Interviewer: The target is a carrier domain-containing protein from an Anaerolineae bacterium.

Target sequence: MTEEAIYGRLRTFICQELLHRPNYPLEPETSLIAGGLIDSFSLVQIGFFVEDEFQVRIPDKDFNVENLDTLQAISHYVVKALHR

Starting antibody Fv, numbered sequentially along each chain: VH: QVQLQQSDAELVKPGASVKISCKASGYDFTYAYMHWVKQKPEQGLEWIGYIYLYSGKTKYNEKFKGKATLTADKSSSTAYMQLNSLTSEDSAVYFCKMLSLDYWGQGTTLTVSS VL: DIVMTQSQKFMSTSLGNRVSVTCKASQNIGDFLAWFQQKPGQSPKTLIYSASKRASGVPDRFTGSGSGTDFTLTINNVQSEDLAEYFCQQLLNRTLTFGGGTKLEIK

Predicted complex (target, then binder):
């Protein structure tokens, strides 16, 4: 599965389920939590989604804003995990 | 307005099964996660698990594996929880809840009595 | 497994007072903590999420503080409608683990 495909699914989920604005112009480097667009509580929902859609569980030690504050960072993590 | 409407209270005998429903309305639930929570009188809340409405994927608290089965009908935005082999320990109020929105169903009281 | 402990099961106070409900996690959970209020006969209602952020419609006399393992819900200027049970919940490991609850009585 390509990074572009993973990014697209993540973007759709975030915009539709978390922002309730399916057409929000979310960019790869937009700060999600630190920028106040979503909260750390919503990051948990991204964690469920990543686990169910991509079969990737983010370890508790990596599950934080520093590692997971952008679509690009989350997508990169998922791609890396899928390749080992 | 988002609403989670649960099925009515149940009075059942030990050994039976029950299926509790939670119908979601007022929102596009395509990618929604529906969680289920148990509350016994004078006890805390216990998470049972969730179902991802889009795919039907589930995750369970280990304590409830084999006791609870979560299903959904995404065309009607309805989640179901089946509880099997009921005992008095299963008597509780059961809630459905969406995590991404702060909505709880009204609760379904299950009474297991001889 | 992450265990959430609310050491005080019951608290009693008077109108206008300040009360603090505490919650301790068995491991560092960052700010992945929520506080819920449950009035008698009702469903729980979120008061605080992300340890310190008030949910929509929650009066600013409710404040959450703490991070890591030790968390506090503070109710200032206690009102009669605050008669309820208060629960903490952790979400770090993407399971929902609740504290045992603290019942607040108002004289």
């Amino acid at each position: 599965m390509t990074e572009e495909a993973i990014y697209g699914r993540l973007r759709t989920f975030i915009c539709q389920e978390l922002l309730h604005r399916p057409n929000y112009p979310l960019e790869p480097e937009t700060s999600l939590i630190a920028g106040g667009l979503i909260d750390s509580f919503s990051l948990v929902q991204i964690g469920f989604f990543v686990e169910d859609e991509f079969q990737v569980r983010i370890p508790d030690k990596d599950f934080n804003v520093e590692n997971l504050d952008t679509l690009q960072a989350i997508s990169h993590y998922v791609v890396k995990a899928l390749h080992r | 307005q988002v609403q989670l409407q649960q099925s009515d209270a149940e009075l059942v005998k030990p050994g039976a099964s029950v299926k509790i429903s939670c119908k979601a309305s007022g929102y596009d639930f395509t990618y929604a996660y529906m969680h289920w929570v148990k509350q016994k009188p004078e006890q805390g809340l216990e998470w049972i698990g969730y179902i991802y409405l889009y795919s039907g994927k589930t995750k369970y608290n280990e304590k409830f594996k084999g006791k609870a089965t979560l299903t959904a009908d995404k065309s009607s935005s309805t989640a179901y929880m089946q509880l099997n082999s009921l005992t008095s320990e299963d008597s509780a109020v059961y809630f459905c809840k969406m995590l991404s929105l702060d909505y709880w169903g009204q609760g379904t009281t299950l009474t297991v009595s001889s | 497994d992450i265990v959430m402990t609310q050491s005080q099961k019951f608290m009693s106070t008077s109108l206008g007072n300040r009360v603090s409900v505490t919650c301790k996690a068995s491991q560092n959970i960052g700010d992945f903590l929520a506080w819920f209020q449950q009035k008698p006969g009702q469903s729980p209602k979120t008061l605080i999420y992300s340890a310190s952020k008030r949910a929509s419609g929650v009066p600013d006399r409710f404040t959450g503080s703490g991070s890591g393992t030790d968390f506090t819900l503070t109710i200032n200027n206690v009102q009669s409608e605050d008669l309820a049970e208060y629960f903490c919940q952790q979400l770090l490991n993407r399971t929902l683990t609740f504290g045992g609850g603290t019942k607040l009585e108002i004289k």

Designer: Every structure and binding outcome here is a computed prediction, not a measurement.

Interviewer: Suppose VH S100N, VL K53R and VL T95L are introduced. What happens to binding?

Designer: It likely improves, making this the current lead. The contacts don't explain why: VH N100, in CDR-H3, gives up serine's hydrogen bond to target E17, and neither new VL residue holds a steady contact.

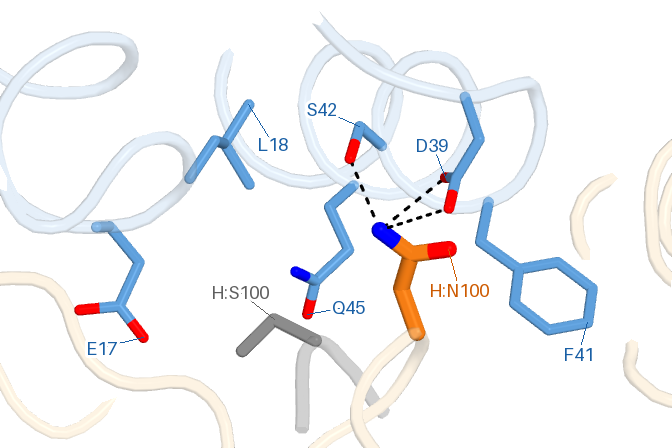
VH S100N near target E17 and Q45, with the old side chain gray, the new orange and the target blue. The close-ups each come from a single predicted structure, whose polar contacts are dashed; the description keeps to bonds found in a majority of the models.

Interviewer: Is the VH Y54K, VL Y49R variant a stronger binder?

Designer: Yes, it's predicted stronger, and both edits carry forward. In CDR-H2, lysine turns a glancing contact with target E53 into a salt bridge. The framework arginine pairs with target D39 while still resting against F41. Matching these acidic residues with positive charge plausibly helps.

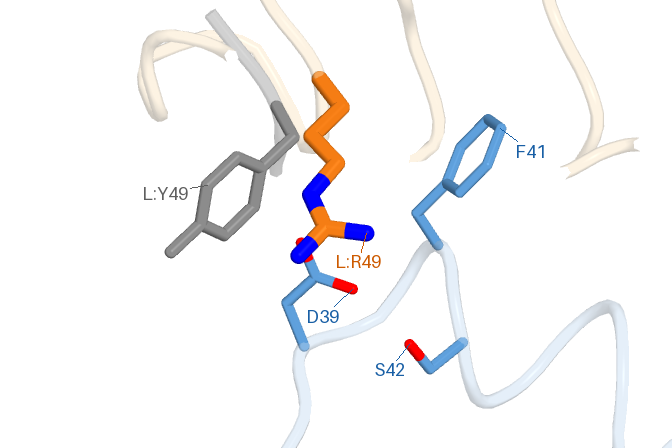
VL Y49R beside target D39 and F41.

Interviewer: Estimate the effect of VH Y50F, VL F32E and VL R49I.

Designer: They likely impair binding severely, and no reliable pose emerges. They remove the hydroxyl that bonds to target D52, put charge against hydrophobic V44 and F63, and drop the partner for D39. Any could be responsible.

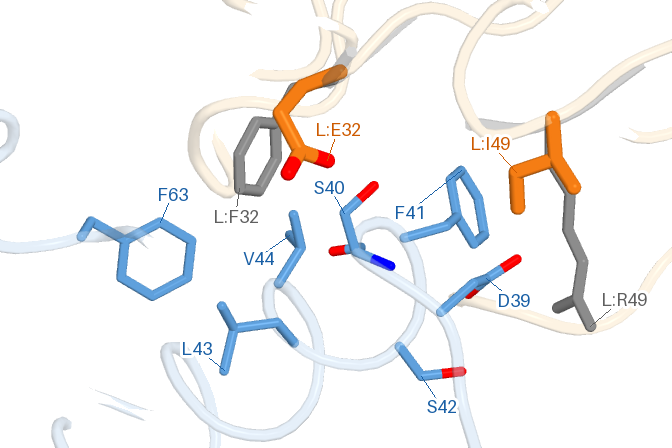
VL F32E and R49I overlaid on the lead's pose near target D39, V44 and F63.

Interviewer: Summarise the consequence of VH Y52N with VL L91N.

Designer: Much reduced predicted binding. In CDR-H2, the shorter asparagine loses tyrosine's hold on target D52 and E53, and the nearby VH K54 salt bridge goes too. VL N91 still meets target F41 and V44, but a polar amide probably suits them poorly.

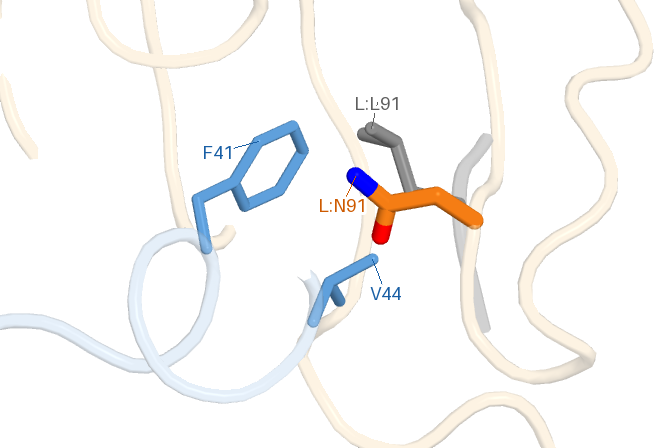
VL L91N against target F41 and V44.

Interviewer: Suppose we introduce VH L99T, VL L91W and VL R94Y?

Designer: Binding probably weakens sharply. Threonine in CDR-H3 loses target F41 and F48, and tryptophan loses V44. Tyrosine in CDR-L3 bonds to target E51 but surrenders arginine's links to D60, F63 and the I58 backbone.

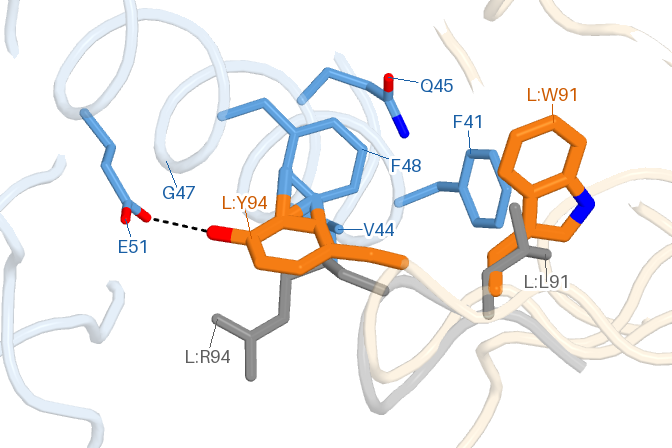
VL R94Y and L91W near target F41, F48 and E51, with the old binder overlaid on the new pose.

Interviewer: Does VL F32L with VL R94P bind more strongly?

Designer: No, it's predicted far weaker, with no trustworthy pose. The CDR-L1 ring covering target V44 and F63 gives way to a smaller side chain, and proline can't supply arginine's reach or charge.

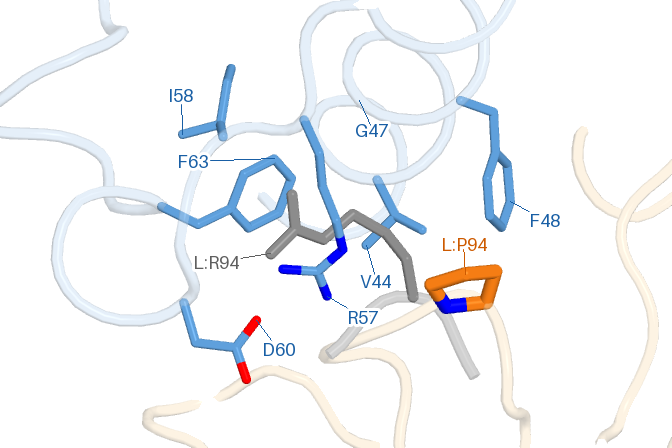
VL R94P overlaid on the lead's pose near target F48, I58 and D60.

Interviewer: What's your estimate for VH Y27Q with VL L96F?

Designer: Likely impaired binding. Glutamine in CDR-H1 loses tyrosine's packing and hydrogen bonds with target E17 and H20. Phenylalanine in CDR-L3 adds packing against target V44 and F48, apparently too little to compensate.

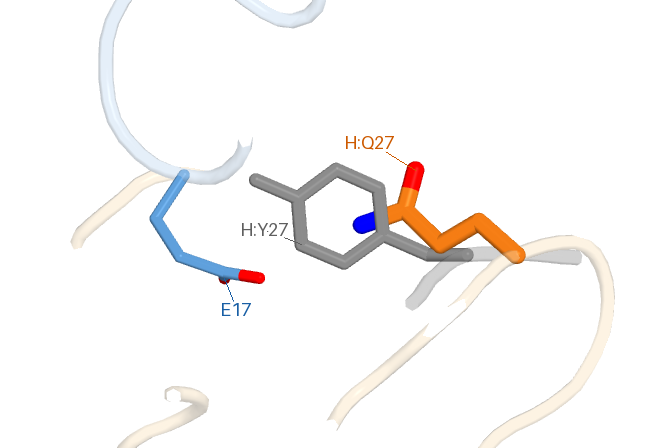
VH Y27Q near target E17, with the old binder overlaid on the new pose.

Interviewer: Sum up VH A32R with VL S50Y.

Designer: Greatly reduced binding is expected. Arginine in CDR-H1 gains bonds to target E17 and H20, but neighbouring VH Y27 and Y31 lose contacts. Tyrosine in CDR-L2 swaps serine's hydrogen bond to target S40 for packing. The added bulk may displace better interactions.

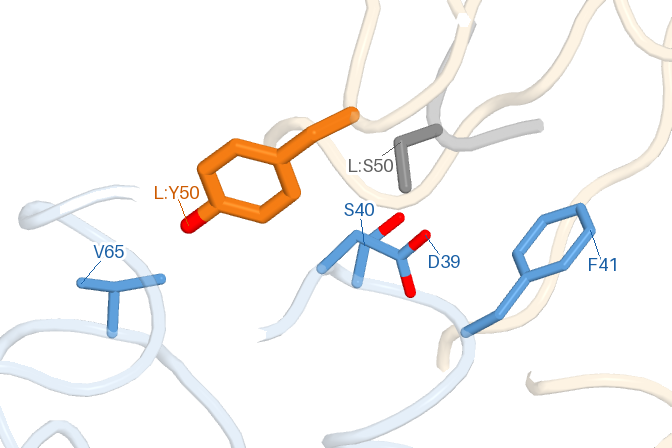
VL S50Y beside target S40 and V65.

Interviewer: What if VH Y27F and VH Y33S go in?

Designer: Binding would probably fall steeply. Without the hydroxyl, VH F27 holds neither target E17 nor H20. VH S33 only grazes target F48, where tyrosine sits against F13, F48 and D52, so that aromatic patch likely loses its cover.

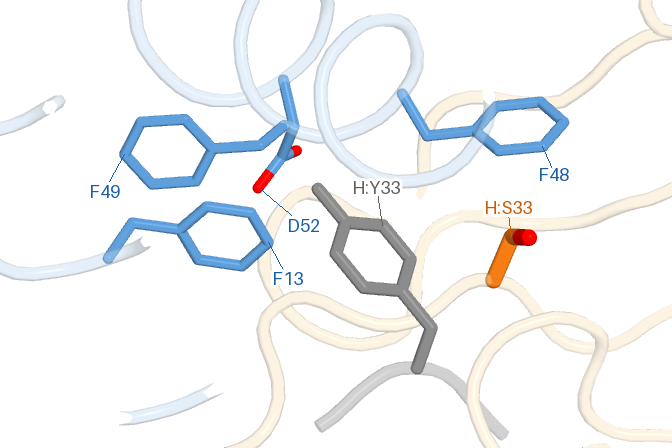
VH Y33S facing target F13, F48, F49 and D52.

Interviewer: Is the VH L99A, VL R49G, VL S50T variant stronger?

Designer: No, the prediction is much weaker. Alanine can't reach target F41 or F48, and glycine gives up both F41 and the D39 salt bridge. Threonine bonds to target S40 through backbone. Together they seem to leave F41 poorly enclosed.

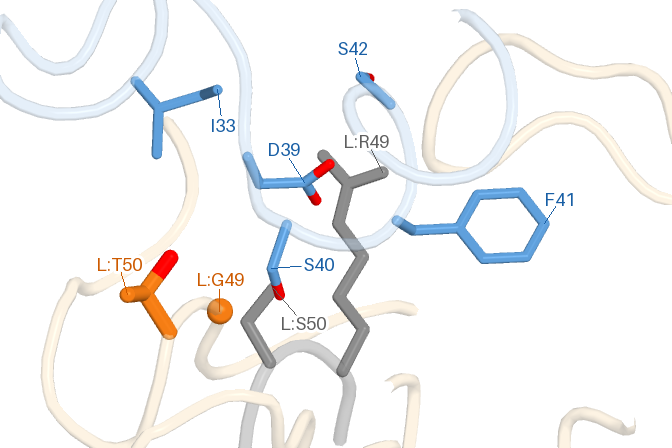
VL S50T and R49G near target D39, S40 and F41.

Interviewer: Estimate what VH Y52L, VL R49Y and VL L95D do.

Designer: They likely impair binding badly, leaving no dependable pose. Leucine can't hydrogen-bond to target E53, and tyrosine can't form a salt bridge with D39. Aspartate replaces a residue with no steady contact, so its role is unclear.

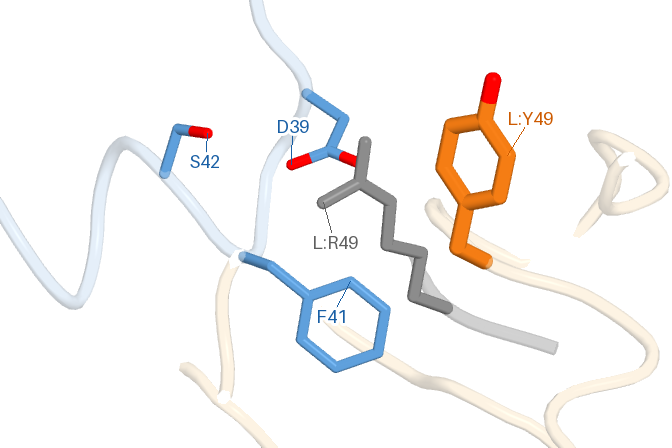
VL R49Y beside target D39 and F41.

Interviewer: And the consequence of VH Y50F with VL R94I?

Designer: Sharply reduced predicted binding, and the pose is again uncertain. Both strip out polar groups: the CDR-H2 hydroxyl serving target D52, and the charged tip serving D60 and the I58 backbone. Hydrophobic bulk alone seems insufficient at one or both sites.

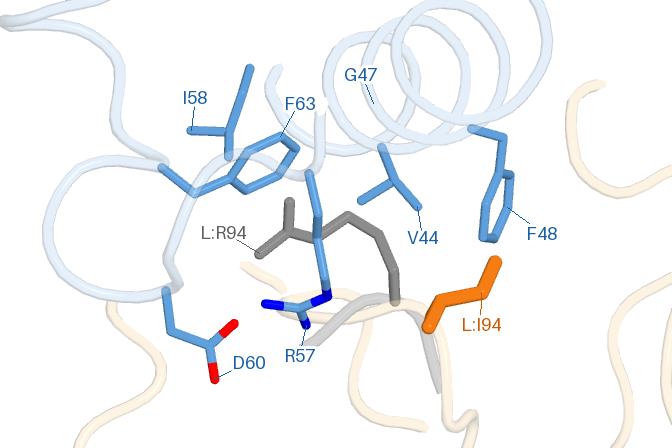
VL R94I overlaid on the lead's pose near target I58, D60 and F63.

Interviewer: Suppose the edits are VL S50F and VL N93E?

Designer: Binding probably weakens a great deal. Phenylalanine reaches target I33 but lacks serine's hydroxyl, and VL D31 loses its bond to target S40. In CDR-L3, the backbone bond to target R57 disappears, and glutamate lands near D60, where repulsion is likely.

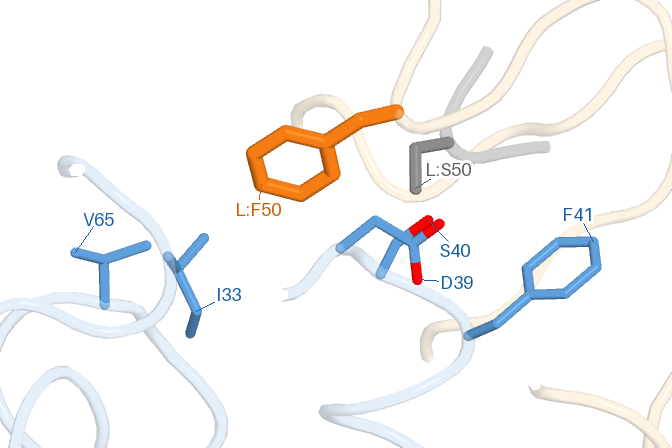
VL S50F near target I33 and S40.

Interviewer: Do VH Y31R, VL D31Q and VL L91F make a stronger binder?

Designer: No, a far weaker one in the model. Arginine gains a salt bridge to target E17 but abandons T12, F13 and F49. Glutamine loses the hydrogen bond to target S40, while phenylalanine keeps F41 and V44. The new charge pair apparently can't cover the losses.

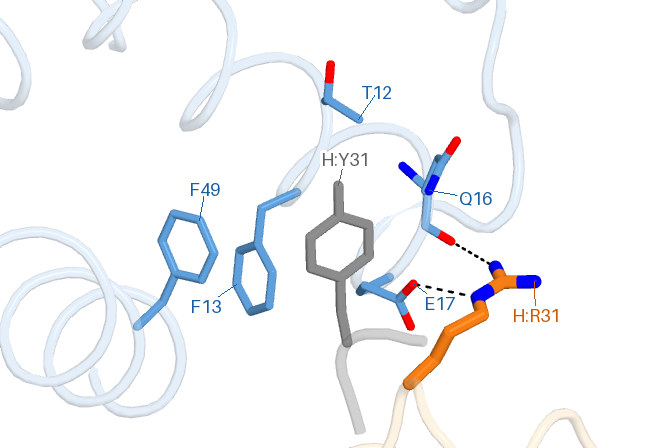
VH Y31R near target F13, E17 and F49.

Interviewer: Your estimate for VH Y31W with VL L96I?

Designer: They likely impair binding. Tryptophan touches the same target residues as tyrosine, and isoleucine loses only a faint contact with target F48. The contacts offer little explanation.

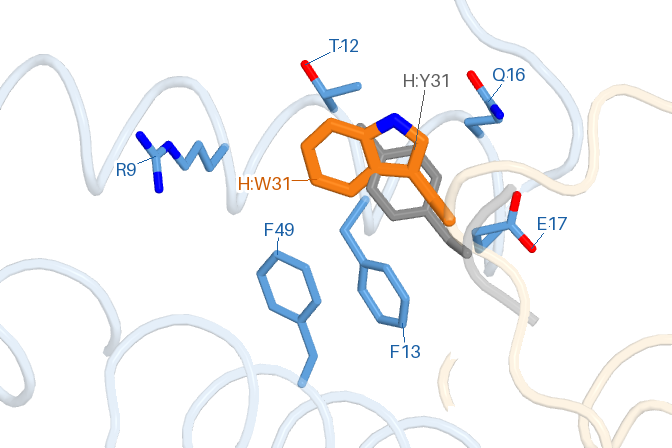
VH Y31W against target T12, F13, E17 and F49.

Interviewer: Summarise VH Y33W with VL L95Q.

Designer: Enhanced predicted binding, so this becomes the current lead. Tryptophan in CDR-H1 trades tyrosine's bonds to the target backbone for packing against F49, keeping F13, F48 and the D52 hydrogen bond. Its broader ring plausibly fits that aromatic cluster better. Glutamine makes no steady contact, but VL R94 next door gains a salt bridge to target E51, so either edit could contribute.

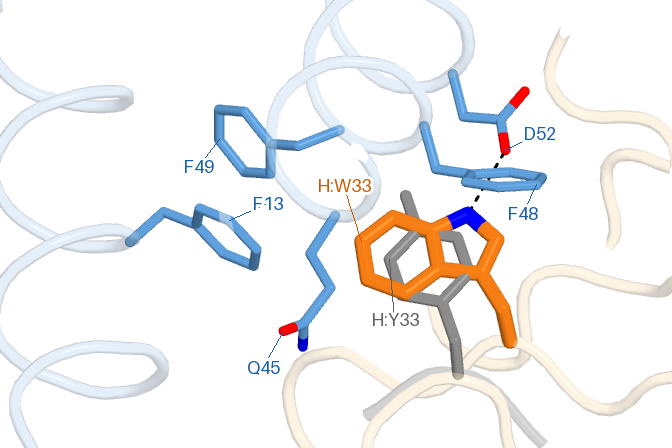
VH Y33W among target F13, F48, F49 and D52.

Interviewer: What happens if VH W33Y and VL R49Y are introduced?

Designer: Binding would probably drop a long way. VH Y33 regains the backbone bonds but loses packing on target F49. VL Y49 still meets target F41, yet the salt bridges from VL R53 to target D39 and VL R94 to target E51 vanish. The effects seem to spread beyond the edited sites.

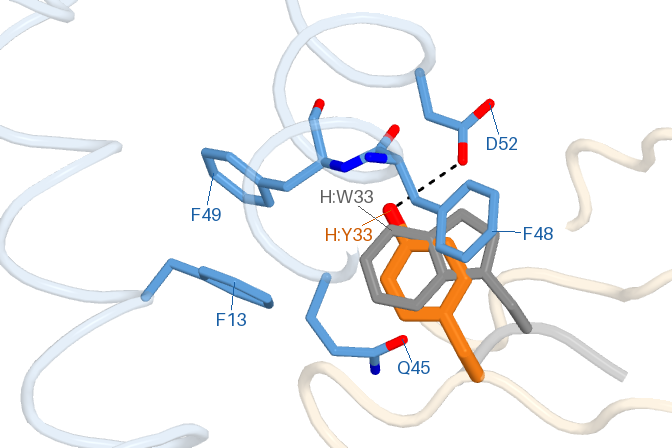
VH W33Y facing target F13, F48 and F49.

Interviewer: Is VL R49L with VL R94M stronger?

Designer: No, it's predicted weaker. Leucine keeps target F41 and methionine keeps F48, but the E51 salt bridge, I58 backbone bond and F63 contact go. Preserving some packing probably doesn't replace the arginines' polar interactions.

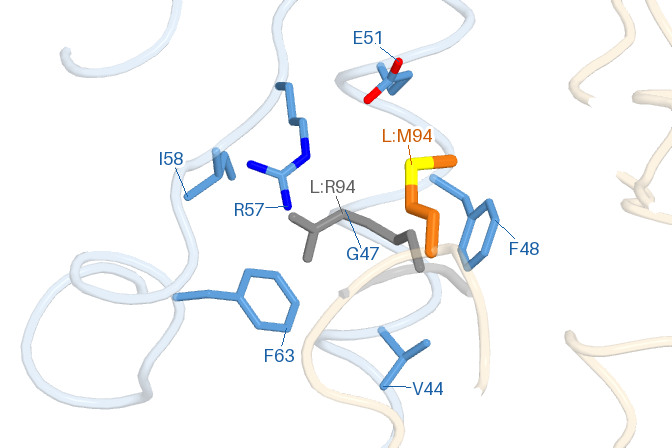
VL R94M near target F48, E51 and I58.

Interviewer: Which design comes out best?

Designer: The current lead, carrying VH Y33W, Y54K and S100N with VL Y49R, K53R and T95Q. It has a confident modelled interface and is predicted to bind far better than the start.

Its sequence: VH: QVQLQQSDAELVKPGASVKISCKASGYDFTYAWMHWVKQKPEQGLEWIGYIYLKSGKTKYNEKFKGKATLTADKSSSTAYMQLNSLTSEDSAVYFCKMLNLDYWGQGTTLTVSS VL: DIVMTQSQKFMSTSLGNRVSVTCKASQNIGDFLAWFQQKPGQSPKTLIRSASRRASGVPDRFTGSGSGTDFTLTINNVQSEDLAEYFCQQLLNRQLTFGGGTKLEIK

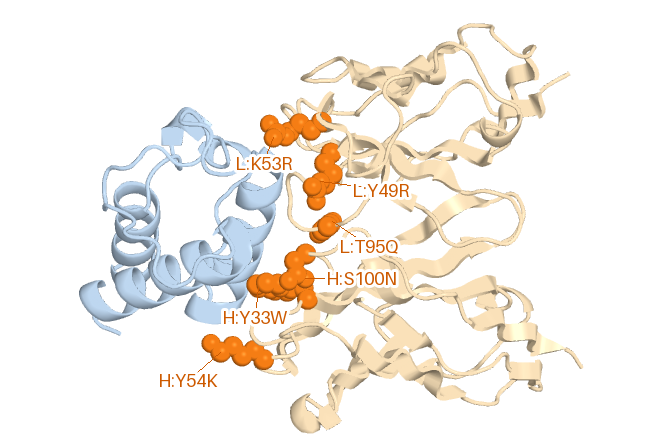
The final complex, with the target pale blue, the binder pale orange and changed side chains as orange spheres.

Interviewer: What does this target want from a binder?

Designer: The predictions favor hydrophobic cover for its helical face: tryptophan at VH 33 and tyrosine at VH 31 over target F13 and F49, leucine at VH 99 against F48, and VL F32 and L91 around F41, V44 and F63.

The surrounding acids favor positive charges and hydrogen-bond donors. VH K54 pairs with target E53, VL R53 with D39 and VL R94 with E51, while VL R49 rests on F41. Tyrosines at VH 27, 50 and 52 bond to target E17, D52 and E53, and the small polar VL D31 and S50 hold target S40.

Since the edits come in groups, individual roles are inferences. Still, the predictions argue against shrinking the hydrophobic anchors, removing those hydroxyls or arginines, putting bulky rings at VL 50, placing acid near target D60, or trading aromatic packing for a salt bridge.